# Fitting a minibinder to polyketide synthase PksJ

A binder for this site on the bacterial polyketide synthase PksJ has a mixed surface to deal with. Exposed aliphatic and aromatic side chains lie among hydroxyls, amides and basic groups, and covering the greasy parts risks cutting the polar ones off from water.

Target sequence: MDKEQLINYMKMTLAEIIGCDADDIDENTSFFKLGITSVQALKVINKMRKKLNVEINPAAIFQYKCISDLAAYFLTLI

Starting binder, 89 residues: SLPLLKEALSLLFGEAPEILKYVKEANENDSDEAYDELEKIMKKVKKQVKLVKSEDDAIFVEMIQLKFMIPLPEMPPEETVKSVLKEFQ

Computed backbone of the complex, before any changes:
Amino acid sequence: MDKEQLINYMKMTLAEIIGCDADDIDENTSFFKLGITSVQALKVINKMRKKLNVEINPAAIFQYKCISDLAAYFLTLI
Amino acid sequence: SLPLLKEALSLLFGEAPEILKYVKEANENDSDEAYDELEKIMKKVKKQVKLVKSEDDAIFVEMIQLKFMIPLPEMPPEETVKSVLKEFQ
């Protein structure tokens, strides 16, 4: 799975969680500006753990603030 | 300021057992009910945090809340609660 494929999957996942169109999510917009709640962030992490079948350090949300940055981090894990 | 911060933390720590229970259910089952219950708890905490006038204090409470939701690899959830409570006693 390359970075573009992972970004697209993460956009679809987040869009489903927040109830919007994945095409409206800019992968470079910070999670803070997207208005994501703590619970929605937990949901994203848990779905990615299952999808990628890897342990994900939960601190990643503090360090990688948008989908593009977080996807790059996830690629280092798989 | 300090009395309001203590009330926000007291509420958060009082909810900690239920937070940890529903985080475990969410992590194990991807349970919509667990996420819904967490949202109810977080709304109560957020209402109290909004009364805290210091932006730094409000951010501090939110960071503690996130530590309950995202368990550290080297510490079980119960130990996380005890460790945080110790720092505020």

Nothing here is measured: the structures are predicted, and the effect of each swap is inferred from how well the modelled interface holds up.

## The side of the target's valine-bearing helix

The first variant, Y35S, is expected to reduce affinity. In the starting design, Tyr35 on binder helix 2 lies across the target's Val39, Leu42 and Lys43 and hydrogen-bonds to its Asn46. Serine keeps a hydroxyl but probably has neither the reach nor the surface for this job, and the complex can no longer be placed reliably.

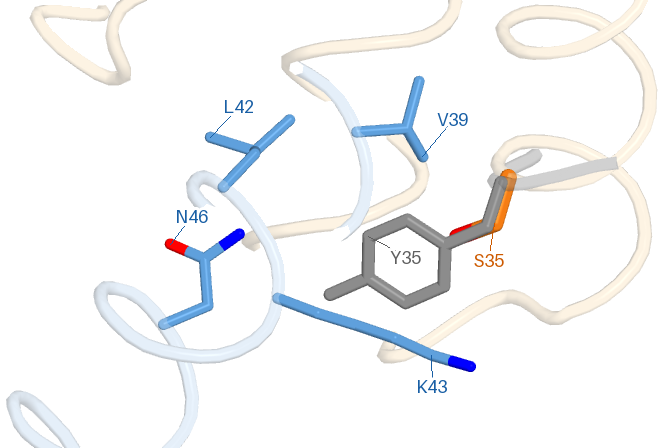
Y35S on the earlier design's pose beside target Val39, Leu42, Lys43 and Asn46, with the old side chain gray, the new one orange and the target's residues blue. These views use one predicted model apiece and draw its polar contacts as dashes; the text goes by what most predictions agree on, which may be fewer bonds.

N27A also lowers the expected affinity. Asn27, on binder helix 1, hydrogen-bonds to the same target Asn46. Alanine has no amide to offer, which may be why the binding mode becomes uncertain.

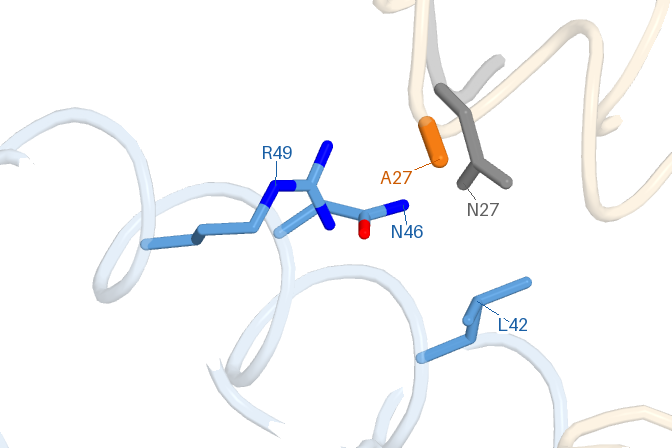
N27A with target Leu42, Asn46 and Arg49.

With Y35D, affinity is again expected to fall. A carboxylate might pair with the target's Lys43, but it gives up the ring that covers Val39 and Leu42. No dependable pose emerges, suggesting that charge cannot replace that cover.

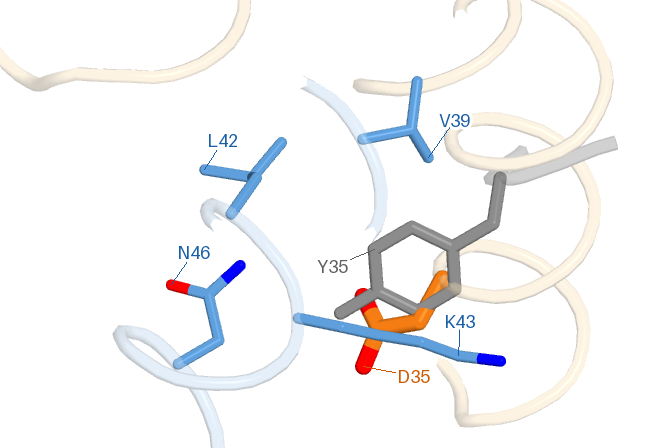
Y35D on the earlier design's pose, with target Val39, Leu42, Lys43 and Asn46.

E39M is expected to reduce affinity. The binder's Glu39, one turn along helix 2, rests against the target's Val39. Methionine seems a reasonable neighbor for valine, yet the docking becomes doubtful, a result this contact alone does not explain.

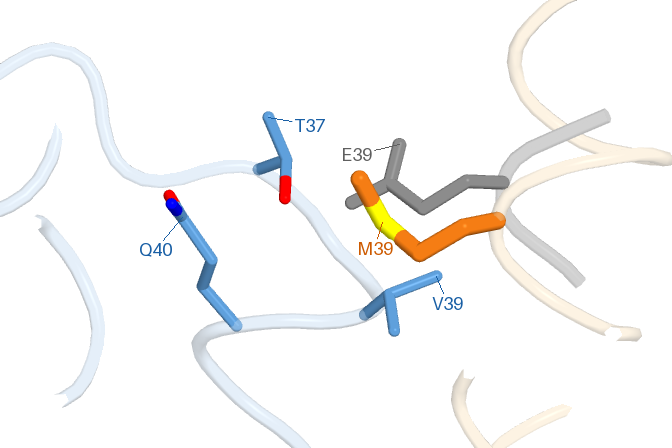
E39M with target Thr37, Val39 and Gln40.

The pair L38F/M69R is predicted to weaken binding. Binder Leu38 touches the target's Val39, while Met69, on helix 3, fits against its Ser38, Val39 and Leu42. The model finds no convincing placement; either the bulkier ring or a charge on this largely nonpolar patch could be responsible.

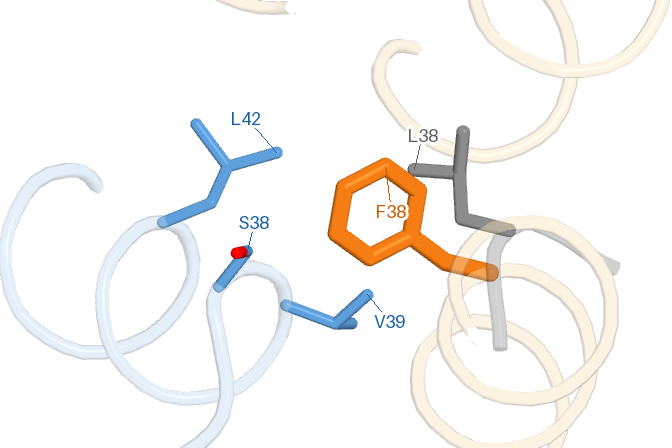
L38F on the earlier design's pose, with target Ser38, Val39 and Leu42.

E39Y likewise brings an expected drop in affinity and an unsettled pose. Since neither a flexible nor an aromatic replacement serves beside the target's Val39, the glutamate's carboxylate may matter here.

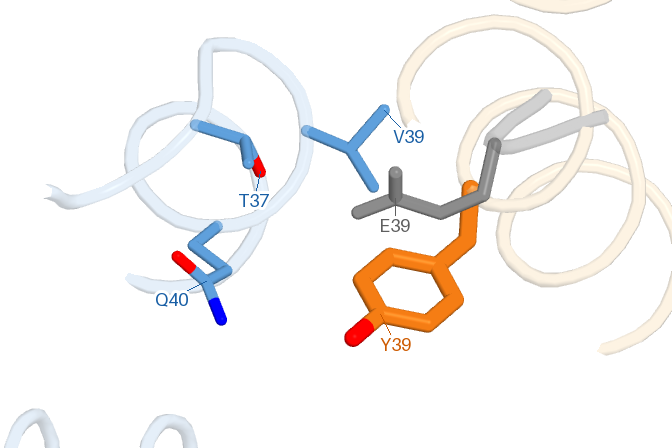
E39Y with target Thr37, Val39 and Gln40.

## Helix 3 and the target's serine and phenylalanines

M69Y is expected to enhance affinity greatly. Like the methionine, the tyrosine lies against the target's Ser38 and Leu42, but it adds hydrogen bonds to Ser38 and to the backbone of Ser38 and Val39. These plausibly steady the whole interface: binder Asp32 now forms a salt bridge with target Lys43, Glu39 reaches target Thr37, and Ile59 meets target Phe32. This becomes the best design so far.

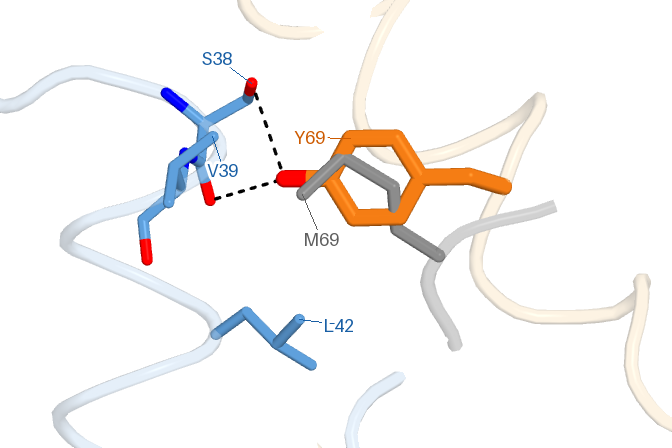
M69Y with target Ser38, Val39 and Leu42.

Against that design, K67M/Y69M is expected to reduce affinity. Binder Met69 recovers its contacts with the target's Ser38, Val39 and Leu42 without the hydrogen bonds, and Met67 fails to keep the hold Lys67 has on target Phe62. The binder shifts, picking up target Asn57 and Ala59 but leaving Thr37. The lost hydrogen bonds may contribute, though the swaps cannot be separated. Tyr69 stays.

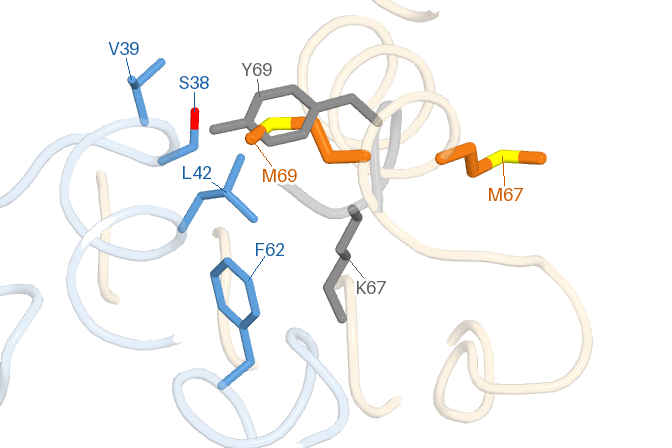
Y69M and K67M with target Ser38, Val39, Leu42 and Phe62.

E62D/M63E/K67M, all on helix 3, raises the expected affinity. The shorter Asp62 stays against the target's Phe32 but gives up Thr37 and a hydrogen bond to the Ser38 backbone. Glu63 spans the target's Phe32 and Phe62, where methionine meets only Phe32, and Met67 just grazes that Phe62. Elsewhere, binder Asn27 gains a hydrogen bond to target Arg49 and Met42 reaches target Val39, while Ile70 leaves target Pro58. Broader cover of the aromatic rings may help, but no single swap can be credited. All three are carried forward.

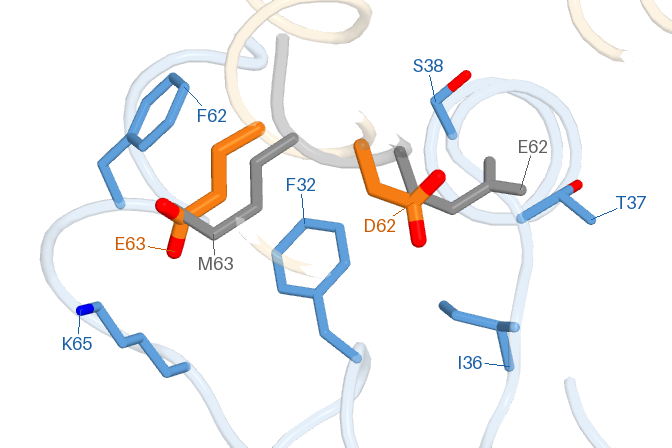
E62D and M63E with target Phe32, Thr37, Ser38, Phe62 and Lys65.

## Helix 2 and its neighbors

Y35N is expected to reduce affinity sharply. An amide could in principle hydrogen-bond to the target's Asn46, but it is short and cannot blanket Val39, Leu42 and Lys43 as tyrosine does. As with serine and aspartate, the pose becomes unreliable, pointing to a need for the ring's size.

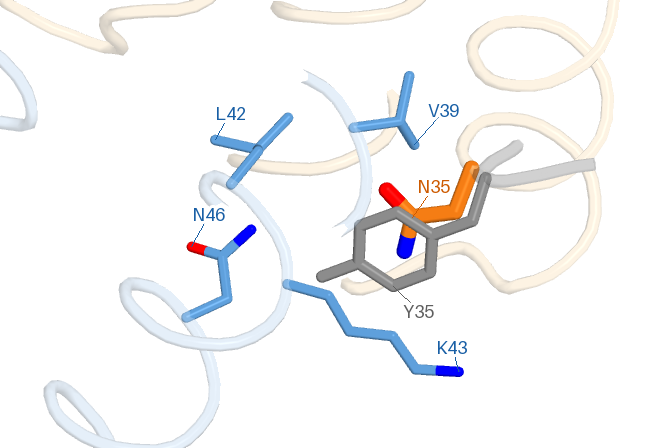
Y35N on the earlier design's pose, with target Val39, Leu42, Lys43 and Asn46.

A large loss of affinity is also expected for E39R/L66K/P71R. Binder Glu39 by now hydrogen-bonds to the target's Thr37, Leu66 nestles among its Phe32, Ile61 and Phe62, and Pro71 only skims its Asn57 and Pro58. No trustworthy complex is found. A lysine in that hydrophobic cluster is a likely liability, as is added positive charge near a basic surface, but the blame cannot be apportioned.

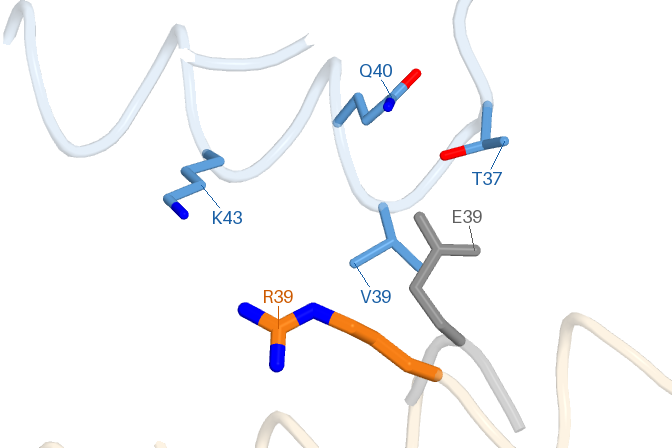
E39R on the earlier design's pose, with target Thr37, Val39, Gln40 and Lys43.

## The loops and the ends of helix 3

E74R is expected to leave affinity about the same. This binder loop position trades a glancing contact with the target's Asn57 for an equally faint one with its Glu55, probably too peripheral for the charge reversal to count. Other contacts reshuffle without net benefit, and Glu74 is kept.

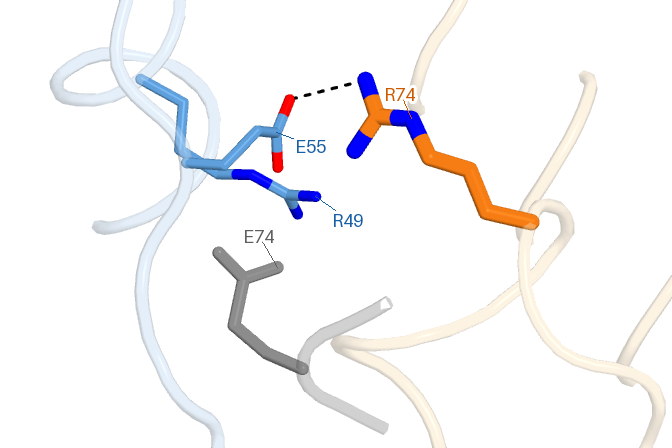
E74R with target Arg49 and Glu55, the old binder laid onto the new pose.

S54T/Y69M is expected to enhance affinity. Binder position 54 makes no lasting target contact with either side chain. Met69 keeps the target's Ser38, Val39 and Leu42, but loses tyrosine's hydrogen bond to Ser38 and its contact with Pro58. The binder resettles: Phe60 and Ile64 close on target Phe62, and Glu63 forms a salt bridge with target Lys65. In exchange, the binder's Asn27, Asp32 and Leu66 let go of target Asn46, Lys43 and Phe62, respectively.

The same return to methionine was part of an unfavorable pair earlier, so the preference at 69 seems to depend on its surroundings, although Thr54 could be acting indirectly. Both swaps enter the best design so far.

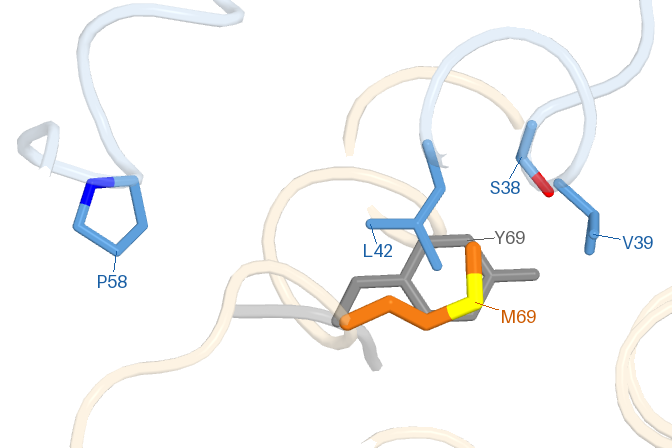
Y69M with target Ser38, Val39, Leu42 and Pro58.

For P71K, no real change in affinity is expected. Pro71, in the loop after helix 3, now leans on the target's Arg49, whereas lysine finds no steady partner. The pose moves, with binder Asn27 regaining target Asn46 and Tyr35 slipping off target Leu42. Gains and losses apparently cancel, and the proline remains.

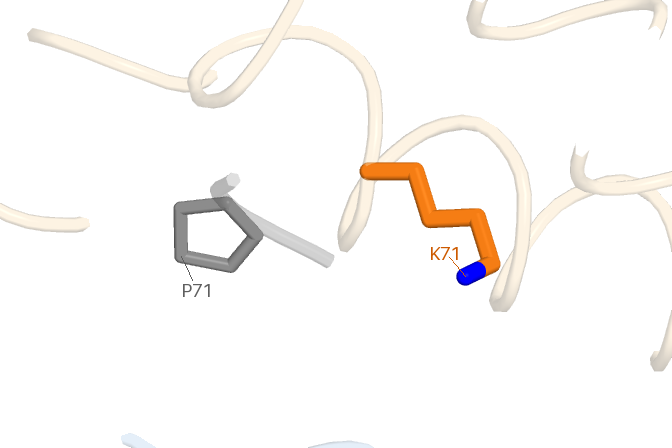
P71K, with the old binder laid onto the new pose and no target residue close enough to draw.

L5A/V49L reduces the expected affinity. Neither binder position, in helix 1 and a loop respectively, holds the target before or after, so direct contacts offer no explanation. Altered packing within the binder might cause the accompanying shift, which restores the salt bridge to target Lys43 but pulls Tyr35 off target Leu42 and Phe60 off target Phe62.

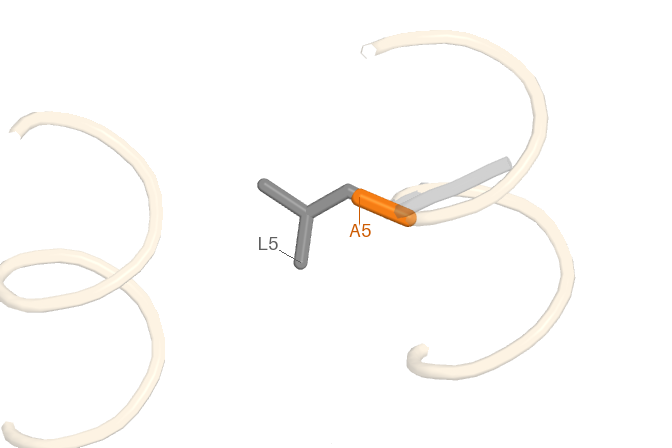
L5A, with the old binder laid onto the new pose and no target residue close enough to draw.

E39P/E63G/L72I is expected to cut affinity severely. It removes binder Glu39's hydrogen bond to target Thr37, strips Glu63 from the target's Phe32, Ile61, Phe62 and Lys65, and alters the leucine touching target Pro58. Proline and glycine also tend to destabilize helices. Any of these could explain why no credible pose remains.

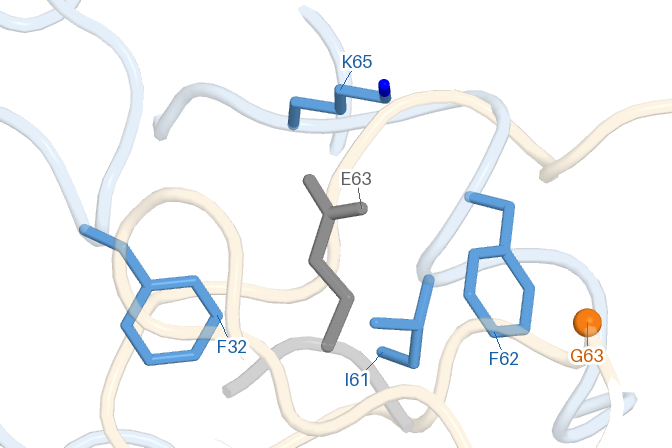
E63G on the earlier design's pose, with target Phe32, Ile61, Phe62 and Lys65.

## The assembled interface

The best design overall differs from the start by S54T/E62D/M63E/K67M, with methionine back at 69. Its interface is confidently modelled, and its affinity is expected to be much higher than the starting design's.

Final binder: SLPLLKEALSLLFGEAPEILKYVKEANENDSDEAYDELEKIMKKVKKQVKLVKTEDDAIFVDEIQLMFMIPLPEMPPEETVKSVLKEFQ

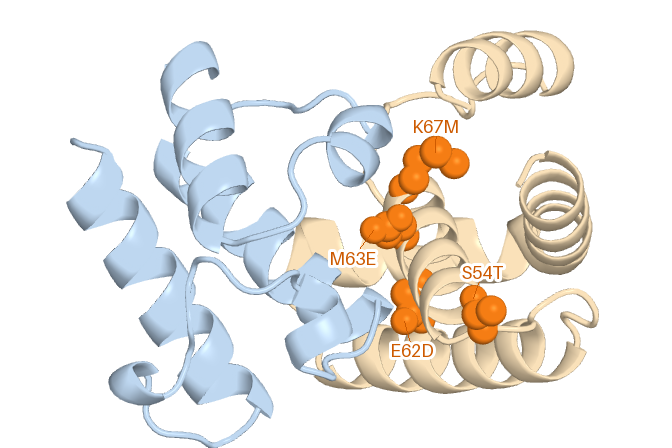
The final complex, with the target pale blue, the binder pale orange and side chains that differ from the start as orange spheres.

Along the target's Val39, Leu42 and Asn46, the predictions favor a large ring with a polar tip at binder position 35, glutamate at 39 within reach of target Thr37, and an amide at 27 for target Asn46 or Arg49. Position 69 takes an uncharged side chain covering target Ser38 and Leu42, either methionine or tyrosine depending on context.

Over the target's Phe32, Ile61 and Phe62, the favored design supplies nonpolar surface from Ile59, Phe60, Ile64, Leu66, Met67 and Ile70, with Glu63 and Asp30 pairing with target Lys65 and Lys47 at the margins. These assignments rest on modelled contacts rather than isolated swaps. Binder positions 71 and 74 appear more forgiving.

The predictions argue against small polar residues at 35, alanine at 27, and methionine or tyrosine at 39. Less firmly, because they come only in combinations, they also disfavor positive charges at 39, 66 and 69 and helix-breaking residues at 39 and 63.